Changing a minibinder against a YgiT-type zinc finger protein

Our target is a bacterial YgiT-type zinc finger domain-containing protein: MQCEFCGGETKKRNVKRQHWFQRQLYIVENVEAEVCTECGERYFHAKTLDAVDALLLKQHAVKEKLCVEVVEFTKAAA

We start from this 83-residue minibinder: SRSRRRRRIRRLLRVLVREAADLLARFARAGDVERAVDRISNRLEDAFQRHGAREYIYIVDAFRRATTLEDLRAVLEEMRRLA

Predicted complex (target, then binder):
Amino acid sequence: MQCEFCGGETKKRNVKRQHWFQRQLYIVENVEAEVCTECGERYFHAKTLDAVDALLLKQHAVKEKLCVEVVEFTKAAA
Amino acid sequence: SRSRRRRRIRRLLRVLVREAADLLARFARAGDVERAVDRISNRLEDAFQRHGAREYIYIVDAFRRATTLEDLRAVLEEMRRLA
């Protein structure tokens, strides 16, 4: 397809996606996307993202669990 | 150049506003505010990070705090003013 950002050609590739669903963060591997060969922008079809969401709603295999710290940055007084 | 970067970022914002509006409309019809938040915030965060527009990440945070369709529409209108 033609990239909406830069007009370049896209190629289909499987990518790793940081994916928020129902206020939880997942890393979903091997998600097909169109990736612009010029600027690197990624385009996911709605059907693909719907399938990811459906997978996450079901009991699914977990490849790995990562503990992720949420840290609030407070600037020191200058 | 800063001028070229500013034009490029405005183009990015215009594309993202259109996509966010489409997603909001789709999930408003479904009554699914949470799905709209997820889809819009995911799209914006990926794009802002990929294109070096991290100064706009606060918009992603605003979408993630939304709990109603009215909240989503307000953030979208704010985003439109930037584009």
């Amino acid at each position: 397809m033609q990239c909406e950002f830069c007009g370049g050609e896209t190629k289909k590739r499987n990518v790793k996606r940081q994916h928020w669903f129902q206020r939880q963060l997942y890393i979903v591997e091997n998600v097909e996307a169109e990736v612009c060969t010029e600027c690197g922008e990624r385009y996911f079809h709605a059907k693909t993202l719907d399938a990811v969401d459906a997978l996450l709603l079901k009991q699914h295999a977990v490849k790995e669990k990562l503990c992720v710290e949420v840290v609030e940055f407070t600037k020191a007084a200058a | 150049s800063r001028s070229r970067r500013r034009r490029r970022i405005r183009r990015l914002l215009r594309v993202l506003v259109r996509e966010a509006a489409d997603l909001l409309a789709r999930f408003a019809r479904a009554g699914d505010v949470e799905r709209a938040v997820d889809r819009i915030s995911n799209r914006l965060e990926d794009a802002f990070q990929r294109h070096g527009a991290r100064e706009y990440i606060y918009i992603v945070d605003a979408f993630r705090r939304a709990t109603t369709l009215e909240d989503l529409r307000a953030v979208l209108e704010e985003m439109r003013r930037l584009a």

The site on the target has an acidic helical patch at Asp50 and Asp53, a strand running from Arg17 through Trp20 and Phe21 into a loop at Gln22 and Arg23, and another strand carrying Glu41 and Arg42. The binder lays its second helix across these, while its first helix meets target Glu4 and Phe5.

Every structure and binding effect we discuss comes from calculation, with none measured in the laboratory. Each variant is made from the best design so far, the incumbent, and compared with it.

1. We begin with p.Asp38Leu, in the second helix. The aspartate rests against target Trp20 and Phe21 and hydrogen-bonds to the backbone of Gln22. Predicted affinity is far lower, and the variant has no reliable placement on the target. Leucine is similar in size but has no polar tip, so the likely cost is the bond to the target's backbone.

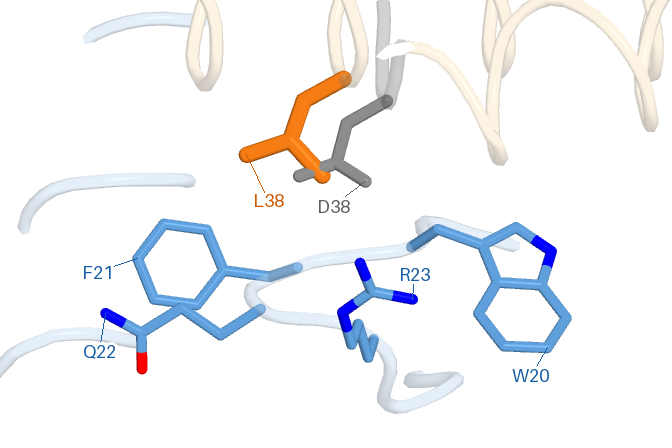
The p.Asp38Leu change beside target Trp20, Phe21, Gln22 and Arg23, with the old side chain gray, the new one orange and target residues blue. Only one of the repeated predictions is pictured each time, with dashes for its possible hydrogen bonds; the text follows the consensus of the predictions, so the two can differ.

2. Next door, p.Arg39Trp replaces an arginine that forms salt bridges with target Asp50 and Asp53, lies against Leu49 and bonds to its backbone. This variant comes out behind in the prediction. Its bound arrangement is uncertain, but we can infer that a rigid, neutral ring is a poor substitute for a flexible cation at an acidic patch.

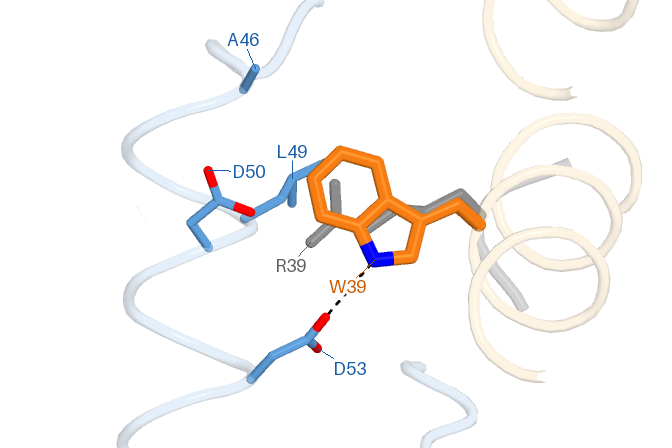
The p.Arg39Trp change with target Ala46, Leu49, Asp50 and Asp53.

3. One helical turn back, p.Arg35Phe alters an arginine that touches target Phe21 and pairs with Asp53. The variant is predicted to bind much more weakly. No dependable complex emerges, so we cannot read new contacts. Presumably any aromatic packing on offer fails to repay the lost charge pair.

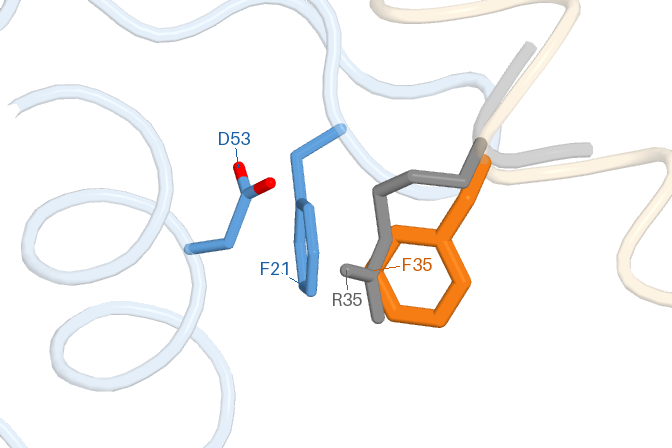
Target Phe21 and Asp53 near the p.Arg35Phe change.

4. Still in the second helix, p.Arg43Tyr exchanges the arginine that forms a salt bridge with target Glu41. It comes out far behind in the prediction, again without a trustworthy placement. Tyrosine can donate a hydrogen bond, but it cannot balance the glutamate's charge, which may be what this position needs.

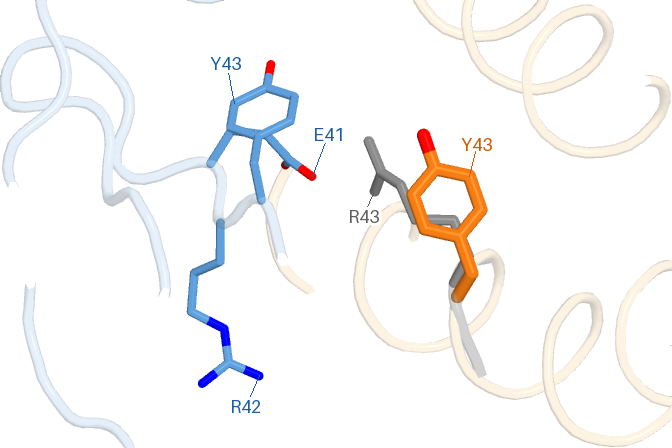
The p.Arg43Tyr variant laid onto the earlier design's pose, with target Glu41, Arg42 and Tyr43.

5. Further along that helix comes p.His51Gln. The histidine sits against target Phe5 and hydrogen-bonds to Glu41. Predicted affinity is far higher, and this variant becomes the incumbent. Glutamine keeps those contacts, and new hydrogen bonds appear elsewhere: binder Asp38 reaches the backbone of target Arg23, and binder Asn42 reaches target Arg17 and the backbone of Gln18. A plausible reading is that a flexible amide in place of the ring lets the whole helix settle against the target's strand.

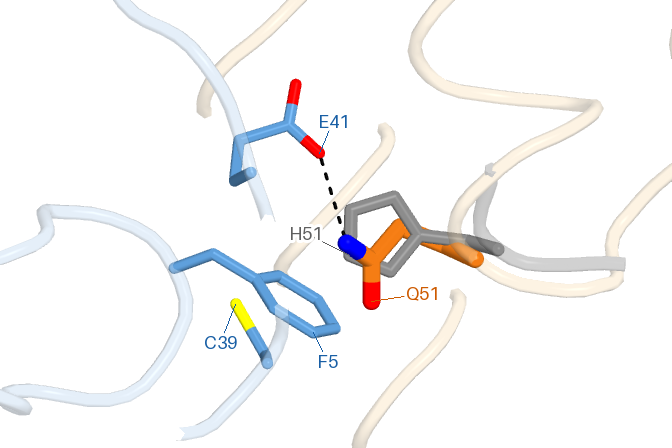
The p.His51Gln change among target Phe5, Cys39 and Glu41.

6. With Gln51 carried forward, we turn to p.Glu34Met, early in the second helix, where the glutamate leans on target Arg23. The variant is predicted to bind far more weakly. Methionine touches target Gln22 and Arg23, and binder Asn42 now touches target His19, but the hydrogen bonds that arrived with Gln51 disappear. Extra packing seems to be poor compensation for those polar contacts.

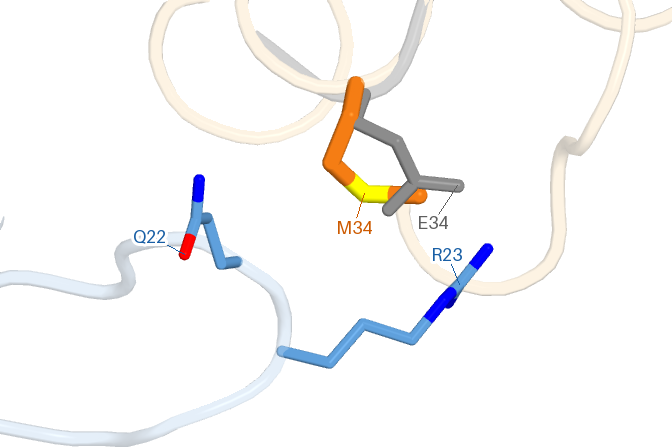
The p.Glu34Met change beside target Gln22 and Arg23.

7. In the first helix, p.Ile9Ala shortens a residue that has no consistent contact with the target. Predicted affinity is much lower, and the binder's position becomes uncertain. Interface contacts do not explain this; the isoleucine may help hold the binder's own fold together.

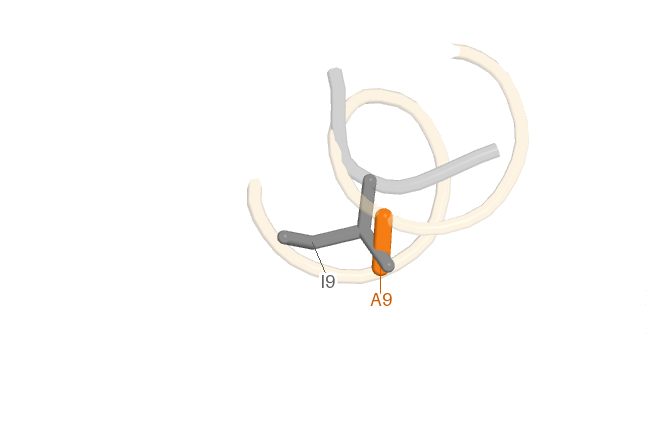
The p.Ile9Ala change, with no target residue near enough to draw.

8. Now take p.Arg50Asp, a charge reversal in the second helix. The arginine lies along target Gly40, Glu41 and Arg42, close to the positive charge of that last residue. The variant comes out far behind in the prediction. Aspartate forms a salt bridge and a backbone hydrogen bond with target Arg42, but now sits by the like charge of Glu41. Although further salt bridges appear elsewhere, binder Asp38 and Asn42 lose their bonds to target Arg23 and Arg17, and binder Val15 leaves target Glu4. With opposite charges adjacent on the target, the reversal probably trades one repulsion for another while shifting the helix.

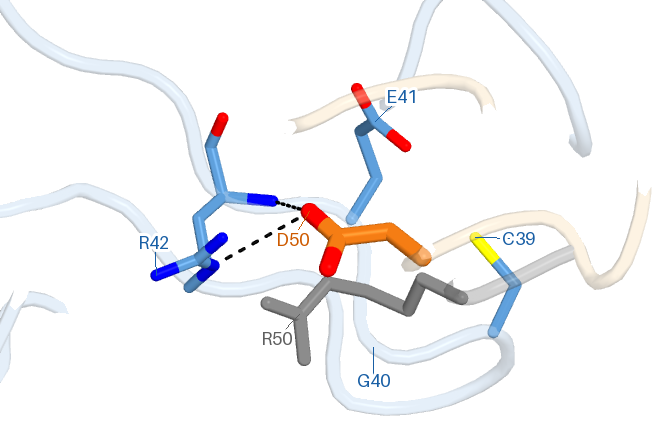
Target Cys39, Gly40, Glu41 and Arg42 around the p.Arg50Asp change.

9. Back in the first helix, p.Val15Ile adds a carbon to a side chain that touches target Glu4. Predicted affinity is lower. Isoleucine reaches target Phe5 as well, and binder Arg35 gains contact with target Phe21, yet the hydrogen bonds gained with Gln51 are gone. The added bulk may nudge the binder away from the seating those bonds require.

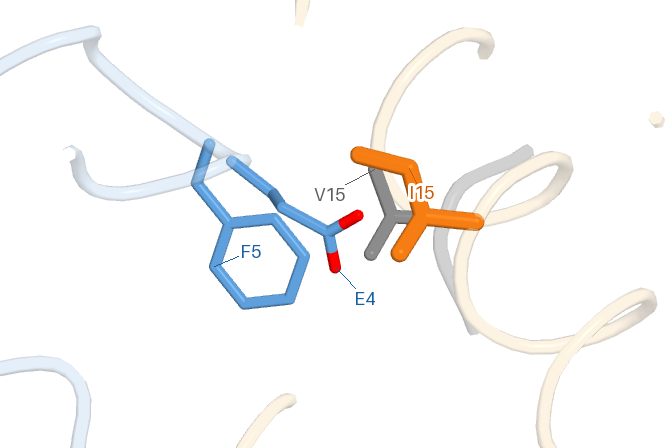
The p.Val15Ile change with target Glu4 and Phe5.

10. In the loop after the third helix, p.Thr67Trp replaces a threonine that only grazes target Arg23. This variant is predicted to bind much more weakly. Tryptophan does lie against that arginine, but binder Val15 parts from target Glu4, and binder Arg50 from target Gly40 and Glu41. Accommodating a large ring at one edge perhaps lifts the other.

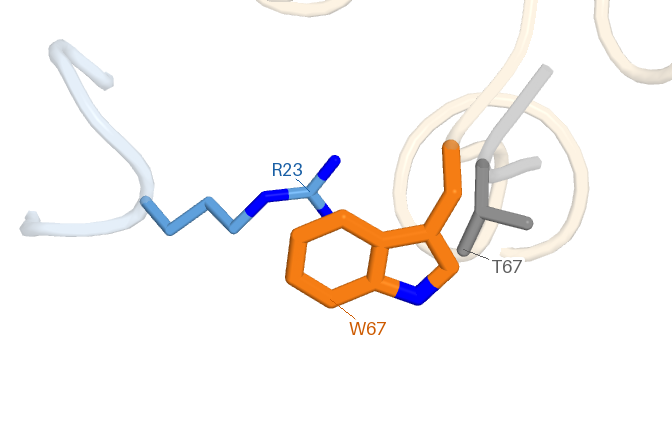
The p.Thr67Trp change next to target Arg23.

11. In the same loop, p.Ala66Gly removes the methyl group from a residue whose backbone hydrogen-bonds to target Arg23. In the prediction it falls far behind. Glycine keeps that bond, but binder Asp38 and Asn42 lose those they gained with Gln51. The effect looks indirect, with alanine possibly helping to hold the loop in shape.

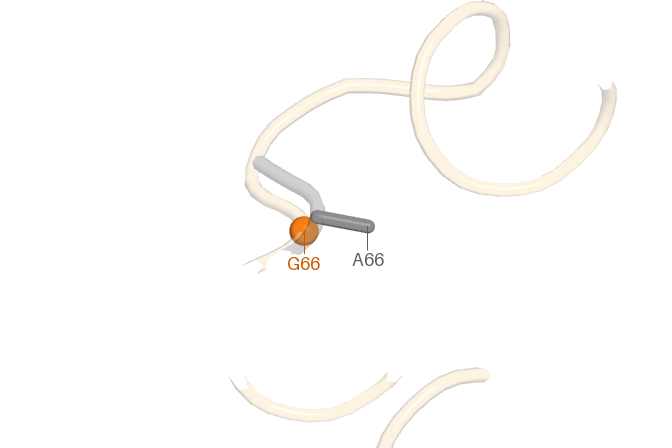
The p.Ala66Gly change, with no target residue within drawing range.

12. We return to the first helix for p.Leu12Ile, where leucine rests on target Phe5. The variant is predicted to bind more tightly and becomes the incumbent, carrying both Ile12 and Gln51. Isoleucine touches the same ring, so the contacts offer no explanation. Moving the side chain's branch point may refine the hydrophobic fit.

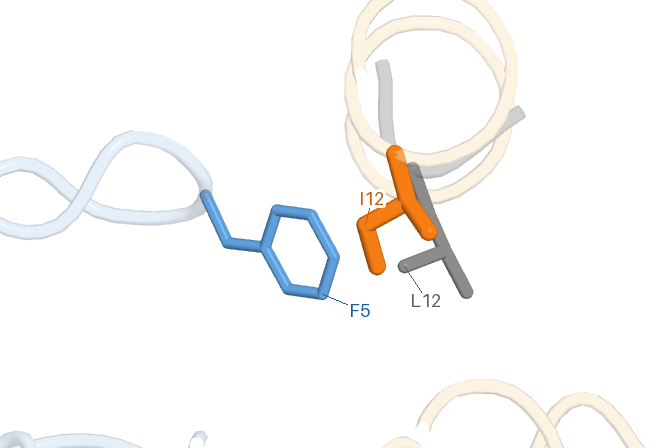
The p.Leu12Ile change beside target Phe5.

13. On this background we revisit p.Glu34Met. The glutamate now forms a salt bridge with target Arg23 as well as lying against it. Predicted affinity is lower than the incumbent's. Methionine again touches target Gln22 and Arg23, while binder Asn42 loses its bonds to target Arg17 and Gln18, and binder Arg50 leaves target Gly40. The missing charge may contribute, though the disturbance at Asn42 is what both backgrounds share.

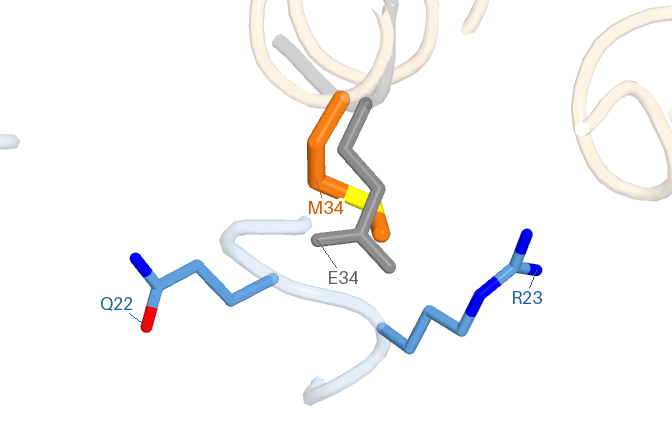
Target Gln22 and Arg23 around the p.Glu34Met change.

14. At the same position, p.Glu34Trp puts an aromatic ring in place of the glutamate paired with target Arg23. It comes out behind in the prediction. Tryptophan only brushes the arginine, and binder Asn42 again lets go of target Arg17 and Gln18. Together with the methionine variants, this suggests that glutamate helps align the helix in a way these hydrophobic residues do not.

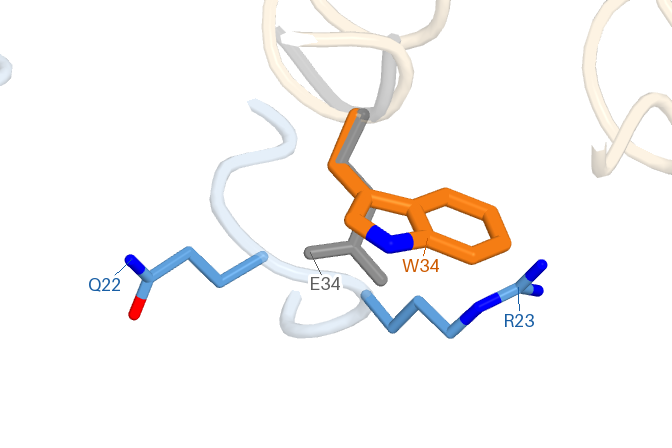
The p.Glu34Trp change with target Gln22 and Arg23.

15. With p.Arg39Tyr we are back at the arginine that holds target Leu49 and pairs with Asp50 and Asp53. Predicted affinity is far lower. Tyrosine keeps the Leu49 contacts and hydrogen-bonds to the aspartates, but forms no salt bridge. Binder Glu34 also loses its charge pair with target Arg23, binder Asp38 its contact with target Phe21, and binder Asn42 its bond to target Arg17. As with tryptophan here, the likely lesson is that the acidic patch favors a positive charge.

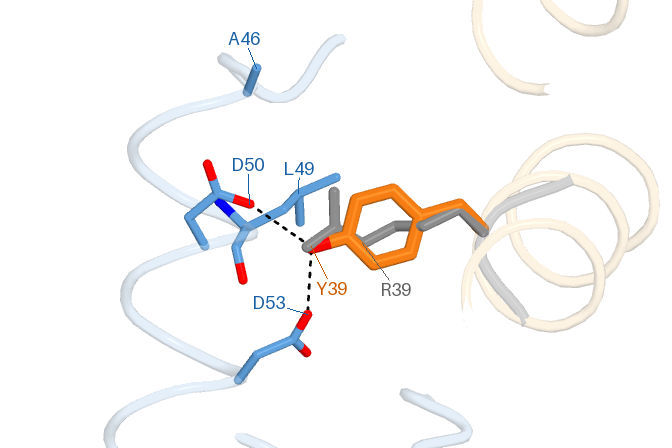
The p.Arg39Tyr change facing target Ala46, Leu49, Asp50 and Asp53.

16. Consider p.Gln51Val, at the glutamine that touches target Phe5 and hydrogen-bonds to Glu41. The variant is predicted to bind more weakly. Valine keeps the ring contact but cannot make the bond, while binder Arg50 gains a salt bridge with target Glu41 and loses touch with Gly40. Since histidine also made that hydrogen bond, glutamine's advantage probably combines polarity with a suitable shape.

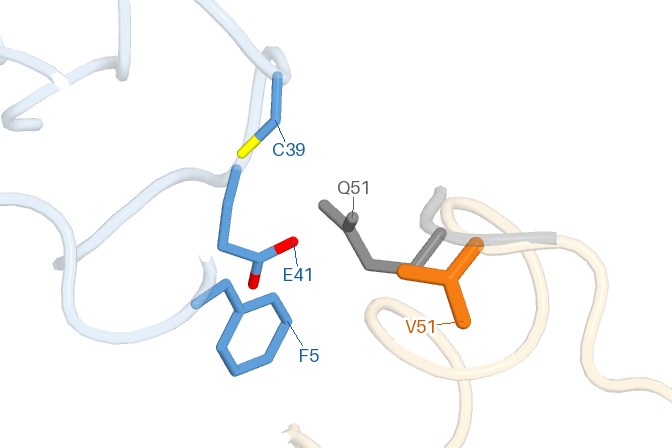
Target Phe5, Cys39 and Glu41 around the p.Gln51Val change.

17. In the binder's loop, p.Ala66Tyr enlarges the alanine whose backbone bonds to target Arg23. This comes out behind in the prediction. Tyrosine makes no lasting target contact, binder Glu34 loses its salt bridge with target Arg23, and binder Arg11 loses its bond to the backbone of target Phe5. Taken with glycine, this suggests that the loop is best shaped by a small side chain.

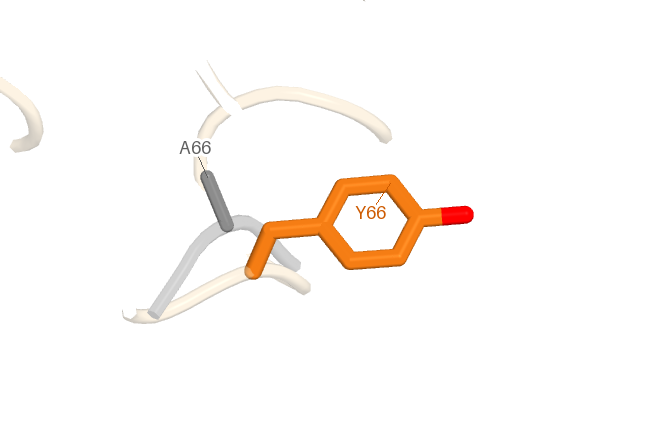
The p.Ala66Tyr change, with no target residue close enough to show.

The best design overall is p.Leu12Ile/p.His51Gln, predicted to bind far more tightly than the start, with a confidently modelled interface: SRSRRRRRIRRILRVLVREAADLLARFARAGDVERAVDRISNRLEDAFQRQGAREYIYIVDAFRRATTLEDLRAVLEEMRRLA

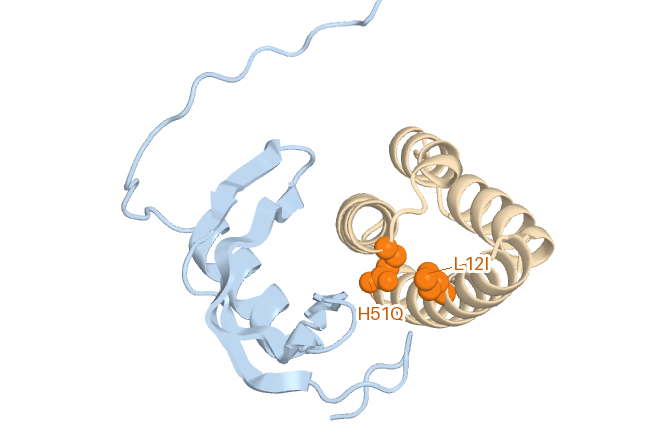
The final complex, with the target pale blue, the binder pale orange and the side chains that differ from the start as orange spheres.

So what does this target want? The predictions favor a largely polar second helix. Binder Arg35 and Arg39 supply positive charge to the target's acidic helix, and binder Arg43 does the same for target Glu41. Binder Glu34 pairs with target Arg23, while the short polar side chains of binder Asp38 and Asn42 lie against target Trp20 and bond to the surrounding backbone. Asn42 itself is never changed, but its bond to target Arg17 vanishes in many variants with lower predicted affinity.

Around target Phe5, the predictions favor modest hydrophobic residues, binder Ile12 and Val15, together with the flexible amide of Gln51. They also favor keeping the binder's Ile9 away from the interface, its long Arg50, and its small loop residues Ala66 and Thr67. They argue against replacing charged contacts with hydrophobic or aromatic groups, reversing a charge on account of one neighbor, and adding bulk or flexibility to the loop. On this target, a contact gained locally often comes with modelled losses elsewhere along the interface.